# Reworking a Helical Minibinder Against a DUF2524 Family Protein

The target is a DUF2524 family protein from unclassified Sporosarcina; the sequence used may be one domain of it.

Target sequence: MIDRIPDELEITKQQLALCKQQDCLLEKIEMKLHAMKKIAQYAAEHELTLEERTRQNKELEEHQSIIRGLEQEYGELLKQRRNDFPLQ

Starting binder sequence: MKSRLERLRELAEEMAAFAKEKEDGGDPDQAKTIVSTVMRVLELLLDEAADEEEDEDAAEEFRRFFE

Backbone model:
């Protein structure tokens, strides 16, 4: 009886797909962090008016909101892994 | 040959240090937004690093814990 081997391969294939999705989310987070860093560097190198600072803070909040959404997607992938393969 | 987790960790640590320096520069709202974002990302990376290092460091931490 070797039926388990095909089941383990299917489980491994599903885990690999989830890992690739998680890696894609991490890449998107990395790009947003870079964008936030550039905004902060520009503000440090230039004297901004109040209006410019307000606009940049809005951009930072927008990037933060996007990252929070990516973190939620990441957590849903972890929940799916727990649901399918409960270690406890 | 850096993994994405290592690159993100380095970037997040760099941004955290940068935000601390800018706190002295008088932009506390920007620093707060950056620090909160970076800290959450670092928490995610620590969870991922623990999963990847389970085979290596988990055994050593387990022994260290029970020494």
């Amino acid at each position: 009886m070797i039926d388990r081997i095909p089941d383990e391969l299917e489980i491994t294939k599903q885990q690999l797909a989830l890992c690739k999705q998680q890696d894609c989310l991490l890449e998107k987070i990395e790009m947003k962090l870079h964008a936030m860093k550039k905004i902060a560097q520009y503000a440090a190198e230039h004297e901004l008016t109040l209006e410019e600072r307000t606009r940049q803070n809005k951009e930072l909040e927008e990037h933060q909101s996007i990252i929070r959404g990516l973190e939620q997607e990441y957590g849903e992938l972890l929940k799916q892994r727990r649901n399918d393969f409960p270690l406890q | 040959m850096k993994s994405r987790l290592e690159r993100l960790r380095e970037l997040a640590e760099e941004m955290a240090a940068f935000a601390k320096e800018k706190e002295d520069g008088g932009d506390p709202d920007q620093a707060k937004t950056i620090v909160s974002t970076v800290m959450r990302v670092l928490e995610l990376l620590l969870d991922e690093a623990a999963d990847e290092e389970e085979d290596e460091d988990a055994a050593e931490e387990f022994r260290r814990f029970f020494e």

Every structure and outcome below is computed, not measured, so experiments could show different effects on binding.

## Trial 1: valine 41 to arginine

The parent, meaning the best design so far, is here the starting design. Its Val41 sits in the binder's second helix and rests against the target's Ile29 and Leu33. The substitution exchanges this small, greasy side chain for a long, charged one. The variant is predicted to bind more weakly than the parent, which stays in place. Its modelled interface is too uncertain to read new contacts from. A likely reason is that a positive charge is poorly suited to a spot lined by two greasy target residues.

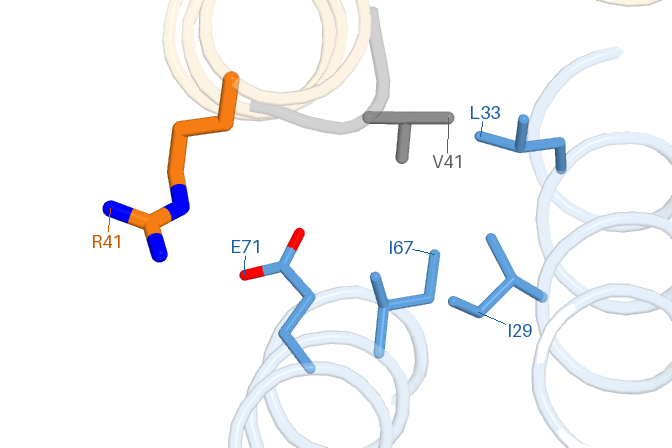
Valine 41 to arginine, with the variant laid onto the parent's pose: old side chain gray, new one orange, and target residues Ile29, Leu33, Ile67 and Glu71 blue. Each close-up shows one of several predicted models, with close polar atoms joined by dashes; the text goes by what most predictions agree on, which may be fewer bonds.

## Trial 2: phenylalanine 18 to glutamine and valine 41 to tryptophan

Two substitutions arrive together. The binder's Phe18, in the first helix, lies against the target's Gln41 and becomes a polar glutamine. Val41, beside the target's Ile29 and Leu33, becomes the much larger tryptophan. The pair ranks lower than the parent, which is kept. Neither new side chain can be placed reliably. Tryptophan is greasy, as valine is, so its bulk may be the difficulty, but the loss of Phe18 could matter as much, and this trial cannot separate them.

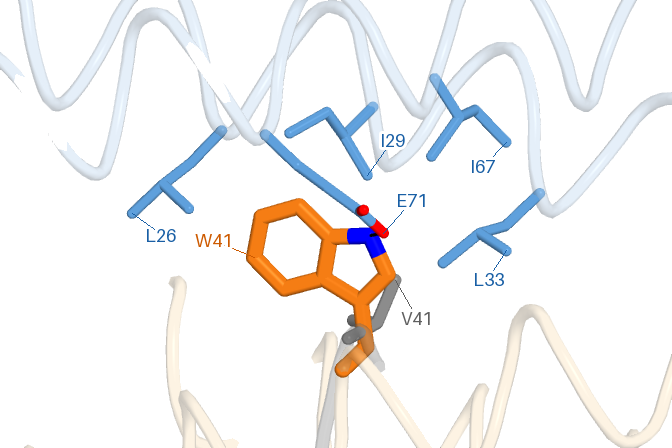
Valine 41 to tryptophan, near target residues Leu26, Ile29, Leu33, Ile67 and Glu71.

## Trial 3: glutamate 14 to arginine

In the first helix, the binder's negatively charged Glu14 forms a salt bridge with the target's Lys37. The substitution reverses the charge at that position. It scores below the parent, and the parent carries on unchanged. The model gives no dependable view of the new contacts, but charge offers a plausible explanation: arginine and Lys37 are both positive, so an attraction would give way to a repulsion.

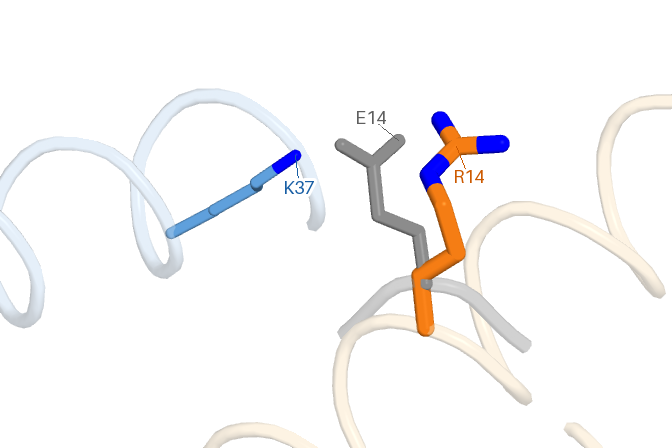
Glutamate 14 to arginine, near the target's Lys37.

## Trial 4: leucine 8 to threonine

The binder's Leu8, in the first helix, packs against the target's Leu26 and Glu30. Threonine is smaller and carries a polar hydroxyl group. This substitution is predicted to diminish binding, so the parent remains the starting design. The variant's contacts are not clearly resolved. The probable cause is that threonine offers less greasy surface to Leu26.

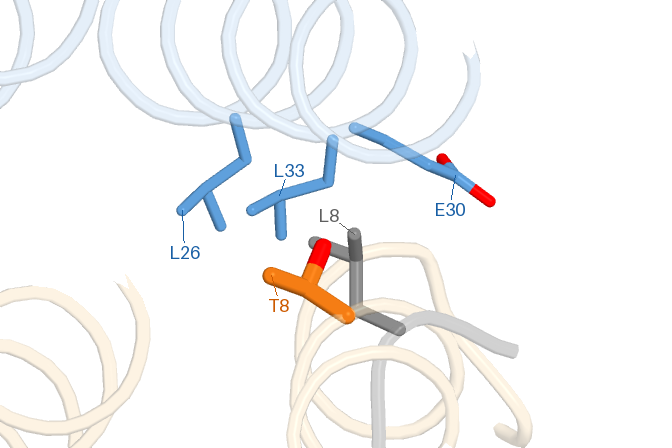
Leucine 8 to threonine, near target residues Leu26, Glu30 and Leu33.

## Trial 5: glycine 25 to lysine and arginine 40 to glutamate

Gly25, near the end of the binder's first helix, has no steady contact with the target. Arg40, in the second helix, forms a salt bridge with the target's Glu71 but also sits close to the target's Arg68, a like charge. Together the two substitutions are predicted to boost binding, and the double variant becomes the new parent.

Lys25 now packs on the target's Ala44, and its side chain hydrogen-bonds to that residue's backbone. Glu40 packs on Arg68 and forms a salt bridge with it, though it now lies near the like-charged Glu71. Elsewhere, the binder's Lys22 picks up a contact with the target's Ala43. New contacts at both positions may contribute, and nothing here divides the credit between them.

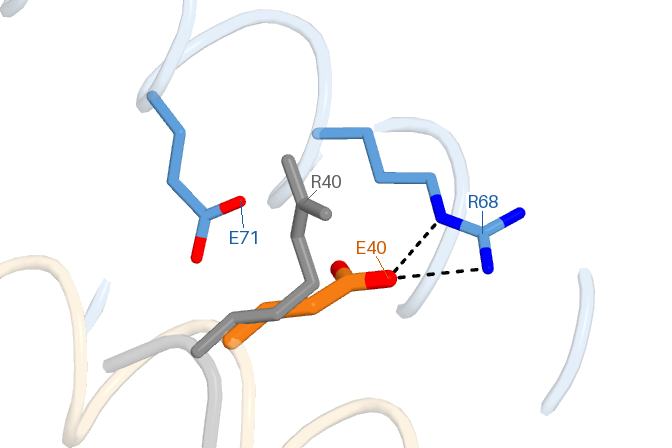
Arginine 40 to glutamate, near target residues Arg68 and Glu71.

## Trial 6: arginine 4 to lysine

At the start of the first helix, the binder's Arg4 packs on the target's Asp23, Leu26 and Glu27 and forms salt bridges with Asp23 and Glu30. Lysine keeps the positive charge. The variant ranks level with the parent, which is retained. Lys4 still packs on the same three residues, but its salt bridge is now with Glu27, and the binder's Phe18 loses its contact with the target's Lys37. The target is rich in negative charge here, which may be why either positive side chain serves.

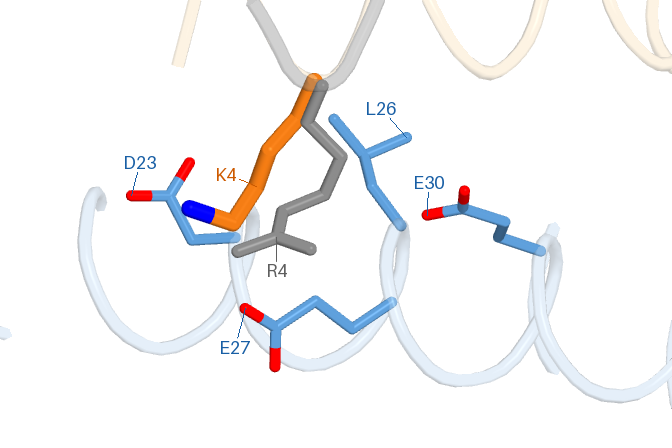
Arginine 4 to lysine, near target residues Asp23, Leu26, Glu27 and Glu30.

## Trial 7: leucine 11 to isoleucine

The binder's Leu11, in the first helix, packs on the target's Glu30, Leu33 and His34. Isoleucine has the same atoms arranged in a different branching pattern. Even so, the variant is predicted to bind more weakly, and the parent holds its place. The new contacts cannot be read with any assurance. As the two side chains match in size and greasiness, neither property explains the drop.

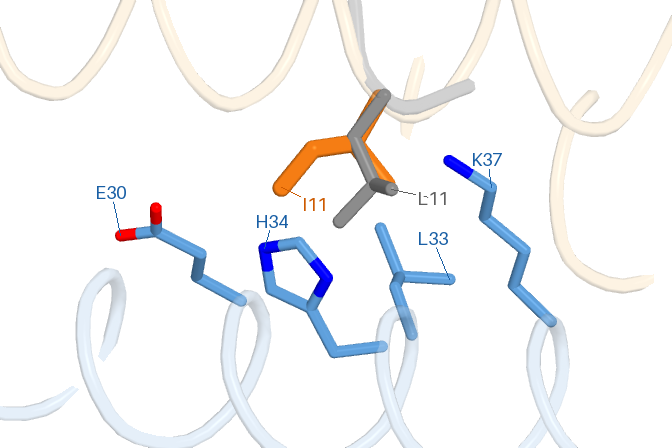
Leucine 11 to isoleucine, near target residues Glu30, Leu33, His34 and Lys37.

## Trial 8: arginine 7 to lysine

The binder's Arg7, in the first helix, forms a salt bridge with the target's Glu30. Lysine again preserves the charge. The outcome is no real change, and the parent stays. Lys7, however, makes only slight contact with Glu30. Nearby, the binder's Lys22 shifts from the target's Ala43 to Ala44, and Phe18 loses its contact with Lys37. The salt bridge at position 7 may therefore add little to the predicted binding.

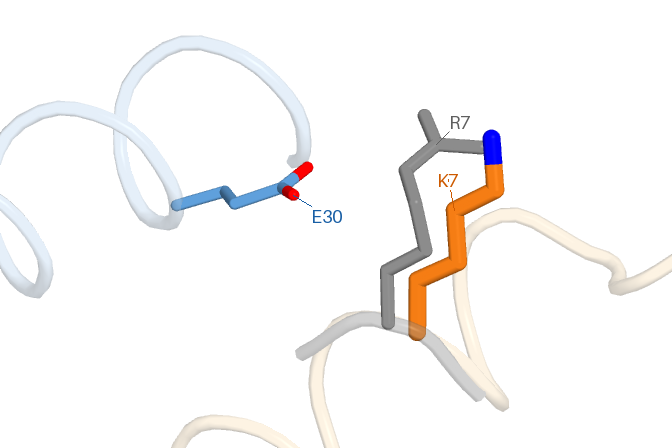
Arginine 7 to lysine, near the target's Glu30.

## Trial 9: lysine 22 to arginine and isoleucine 34 to proline

Lys22, in the binder's first helix, packs on the target's Ala43. Ile34, in the second helix, only grazes the target's Met36 and Ala40. The double variant ranks far lower than the parent, which is kept. No reliable contacts emerge for either new residue. Proline commonly disrupts a helix when placed inside one, so it may be largely responsible, but the arginine was never tested apart from it.

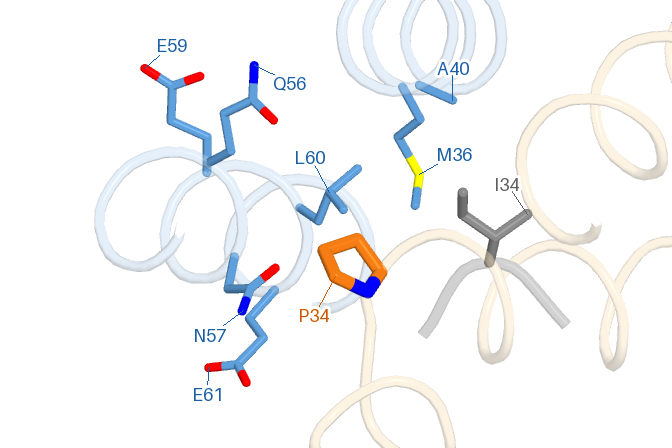
Isoleucine 34 to proline, with the variant laid onto the parent's pose, near target residues Met36, Ala40, Gln56, Asn57, Glu59, Leu60 and Glu61.

## Trial 10: leucine 8 to tyrosine

In the current parent, the binder's Leu8 packs on the target's Leu26, Ile29 and Glu30. Tyrosine is larger, aromatic and carries a hydroxyl group. The variant scores far below the parent, which remains. Its interface is not modelled clearly enough to describe. Threonine, smaller than leucine, also did worse here, so this position may call for leucine's particular combination of size and greasiness.

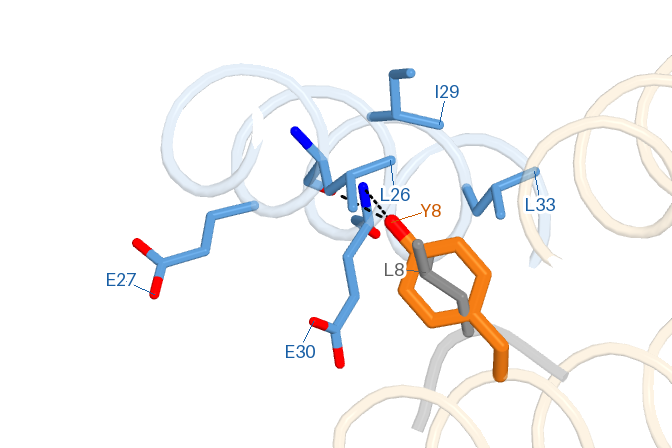
Leucine 8 to tyrosine, near target residues Leu26, Glu27, Ile29, Glu30 and Leu33.

## Trial 11: arginine 4 to histidine

Arg4 returns, with its packing on the target's Asp23, Leu26 and Glu27 and its salt bridges to Asp23 and Glu30. Histidine is shorter and often uncharged. The variant comes out on a par with the parent, which stays. His4 keeps all three packing contacts but neither salt bridge, and the binder's Lys22 loses its contact with Ala43. The retained packing may be enough to hold the prediction steady.

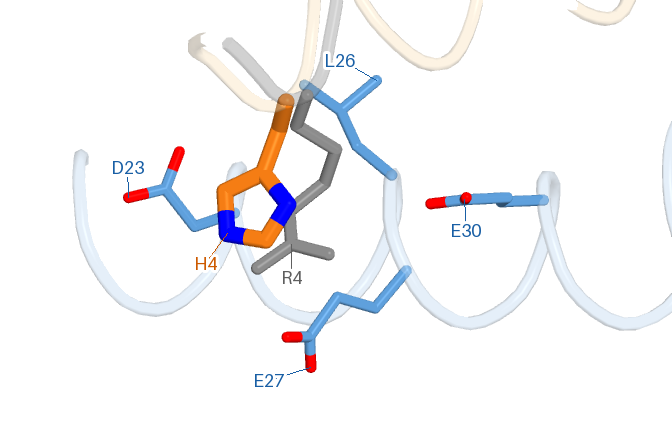
Arginine 4 to histidine, near target residues Asp23, Leu26, Glu27 and Glu30.

## Trial 12: glutamine 30 to methionine and valine 41 to asparagine

Both positions lie in the binder's second helix. Gln30 hydrogen-bonds to the target's Gln56 and Asn57 and packs on Leu60, while Val41 packs on Leu33. Methionine removes a polar group and asparagine introduces one. The pair is predicted to diminish binding, and the parent is unchanged. Neither new residue has a dependable set of contacts. Each swap seems mismatched to its surroundings, but their separate effects are unknown.

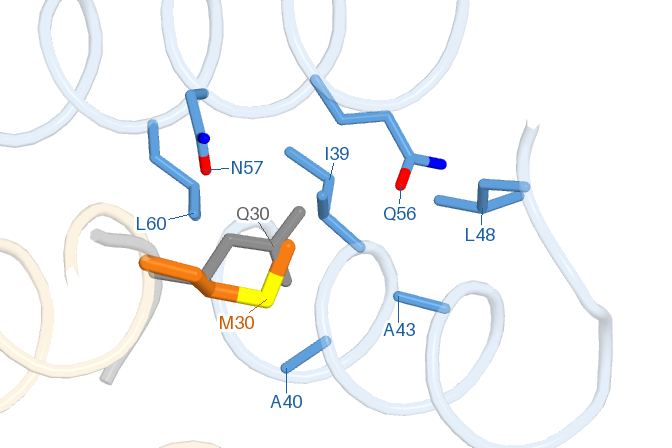
Glutamine 30 to methionine, near target residues Ile39, Ala40, Ala43, Leu48, Gln56, Asn57 and Leu60.

## Trial 13: leucine 8 to tyrosine and glutamate 40 to arginine

The tyrosine from trial 10 reappears, replacing the Leu8 that packs on the target's Leu26, Ile29 and Glu30. Alongside it, Glu40, which forms a salt bridge with the target's Arg68, reverts to the arginine of the starting design. The pair ranks far below the parent, which carries on. The contacts of both residues are unclear. Tyrosine 8 alone already fell far short, so this result says little about arginine 40.

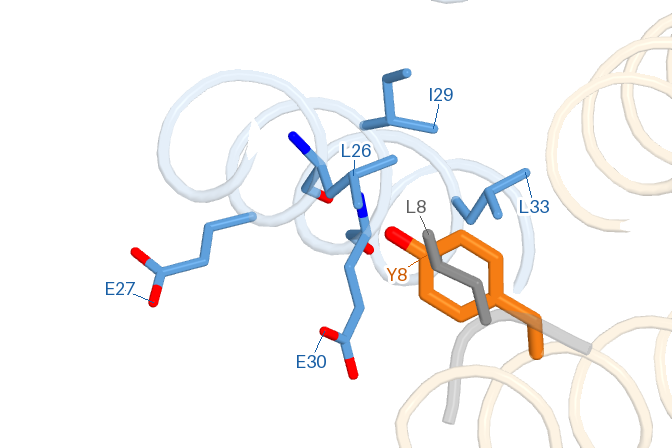
Leucine 8 to tyrosine in the double variant, near target residues Leu26, Glu27, Ile29, Glu30 and Leu33.

## Trial 14: lysine 25 to serine and threonine 37 to asparagine

Lys25 packs on the target's Ala44, and its side chain hydrogen-bonds to the backbone there. Thr37, in the second helix, packs on the target's Met36 and Ile67 and hydrogen-bonds to Gln64. With both replaced, the variant is predicted to bind far more weakly, and the parent is kept. The model does not settle on contacts for either. Serine is much shorter than lysine and may not reach Ala44, but asparagine's share of the loss is unresolved.

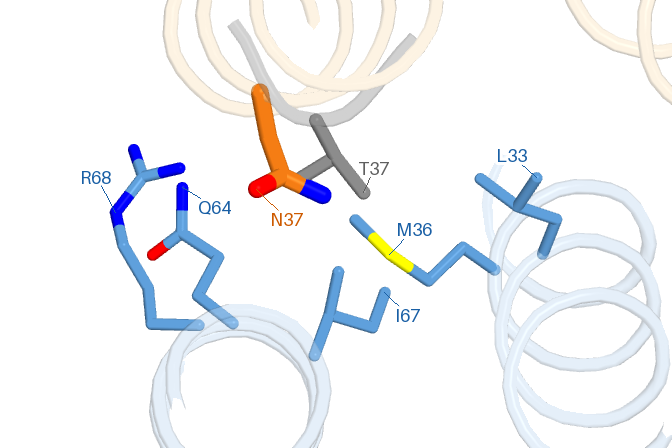
Threonine 37 to asparagine, near target residues Leu33, Met36, Gln64, Ile67 and Arg68.

## Trial 15: lysine 22 to leucine

The binder's Lys22, late in the first helix, packs on the target's Ala43. Leucine trades its charge for a compact, greasy side chain. This variant ranks higher and becomes the new parent. Leu22 packs on Ala40, Ala43 and Ala44. A greasy side chain probably suits this run of alanines better than a charged one.

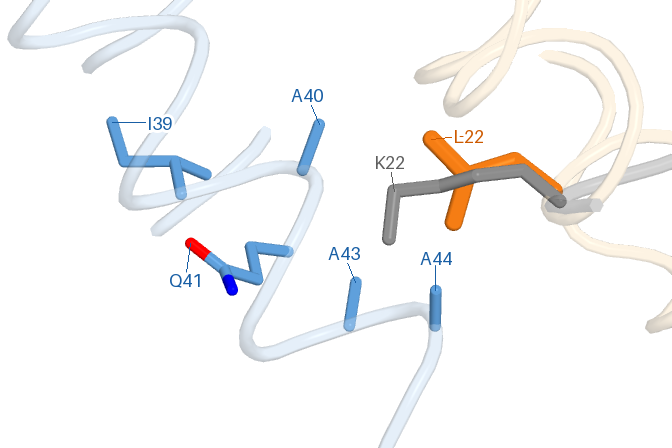
Lysine 22 to leucine, near target residues Ile39, Ala40, Gln41, Ala43 and Ala44.

## Trial 16: leucine 8 to asparagine and aspartate 29 to asparagine

Leu8 packs on the target's Leu26, Ile29 and Glu30. Asp29, at the start of the second helix, makes only slight contact with the target's Asn57. The double variant scores below the parent, which stays.

Here the contacts can be read. The side chain of Asn8 hydrogen-bonds to the backbone of Leu26 and Glu30 but packs only on Glu30, and the binder's Leu5 also loses Leu26. Asn29 touches Asn57 as lightly as before. New contacts appear at the binder's Glu14, Gln30 and Ser36. The lost greasy packing may outweigh these polar gains.

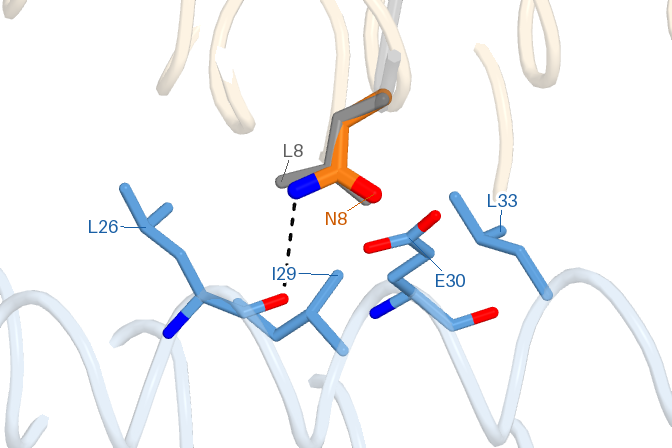
Leucine 8 to asparagine, near target residues Leu26, Ile29, Glu30 and Leu33.

## Trial 17: aspartate 27 to tyrosine

Asp27 sits in the loop between the binder's helices and, in the current parent, only brushes the target's Leu48, Arg53 and Asn57. Tyrosine is far larger and aromatic. The variant ranks far higher and becomes the new parent.

Tyr27 packs on Ala43, Leu48 and Arg53, and its side chain hydrogen-bonds to the backbone of Leu48. The binder's Lys25 adds hydrogen bonds to the backbone of Ala43 and His46, though it no longer packs on Ala44, and Thr37 loses Ile67. The gain probably reflects the broader surface that tyrosine offers.

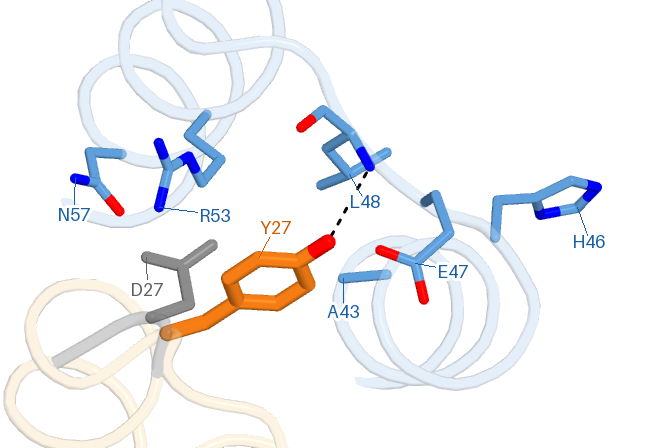
Aspartate 27 to tyrosine, near target residues Ala43, His46, Glu47, Leu48, Arg53 and Asn57.

## Trial 18: leucine 11 to valine

Leu11 now packs on the target's Leu33, His34 and Lys37. Valine is slightly smaller but equally greasy. The variant is predicted to bind about as well as the parent, which is retained. Val11 keeps all three contacts, though the binder's Arg4 loses Asp23 and Leu5 loses Leu26. Preserved packing may explain the level result, but why isoleucine fared worse in an earlier parent remains unclear.

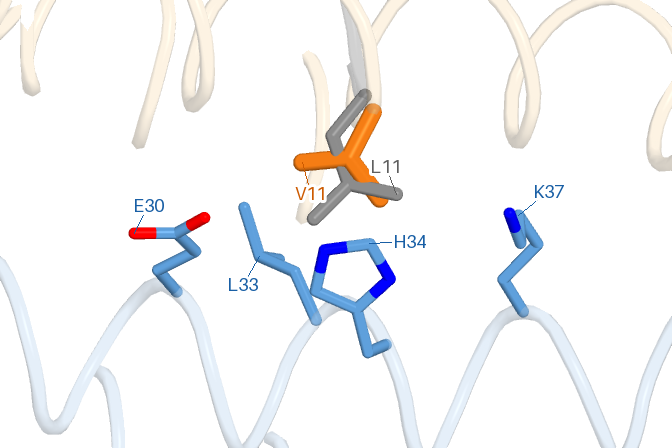
Leucine 11 to valine, near target residues Glu30, Leu33, His34 and Lys37.

## Trial 19: glutamate 21 to arginine

Glu21, in the first helix, barely meets the target's Ala44. Arginine is longer and reverses the charge. The result is indistinguishable from the parent, which stays. Arg21 packs on Ala44, while the binder's Leu5 loses Leu26. One modest contact gained and another lost may roughly cancel.

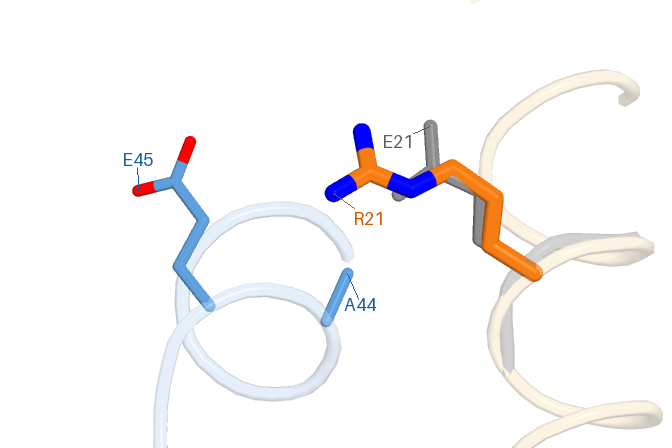
Glutamate 21 to arginine, near target residues Ala44 and Glu45.

## The overall best design

The best design is the variant from trial 17. It carries lysine 25, glutamate 40, leucine 22 and tyrosine 27, and it ranks far above the starting design.

Final binder sequence: MKSRLERLRELAEEMAAFAKELEDKGYPDQAKTIVSTVMEVLELLLDEAADEEEDEDAAEEFRRFFE

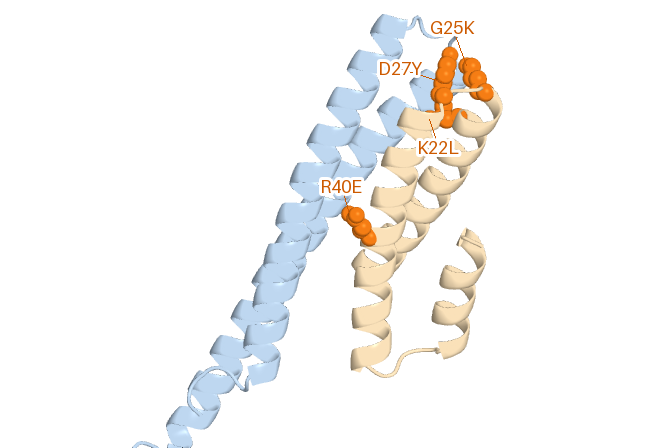
The whole final complex, with the target pale blue, the binder pale orange, and the side chains that differ from the start as orange spheres.

## What this target wants from a binder

The predictions favor a greasy core flanked by matched charges. Position 8 most clearly needs leucine, against the target's Leu26 and Ile29: threonine and tyrosine each lowered the ranking alone, as did asparagine in a pair. Position 41 favors valine beside Leu33. Arginine failed there alone, while tryptophan and asparagine did so only in pairs. Position 11 accepts leucine or valine, with isoleucine's poorer result unexplained.

Around the target's Ala40, Ala43 and Ala44, leucine at position 22 is favored over lysine. In the loop, tyrosine 27 is favored over aspartate, packing on Ala43, Leu48 and Arg53.

Charge should complement the target. Glutamate 14 suits Lys37, and arginine there is best avoided. Glutamate 40 pairs with Arg68, and lysine 25 reaches backbone near Ala44, but these two improved the design together, so their separate worth is open. Positions 4 and 7 are more forgiving: lysine is tolerated at both, and histidine at 4. Position 21 also tolerates a reversed charge.

Some cautions rest on pairs alone. Proline at 34, and replacements of Phe18, Gln30 and Thr37, appeared only in weaker-ranking doubles, so keeping the original residues is the safer choice, not a proven need.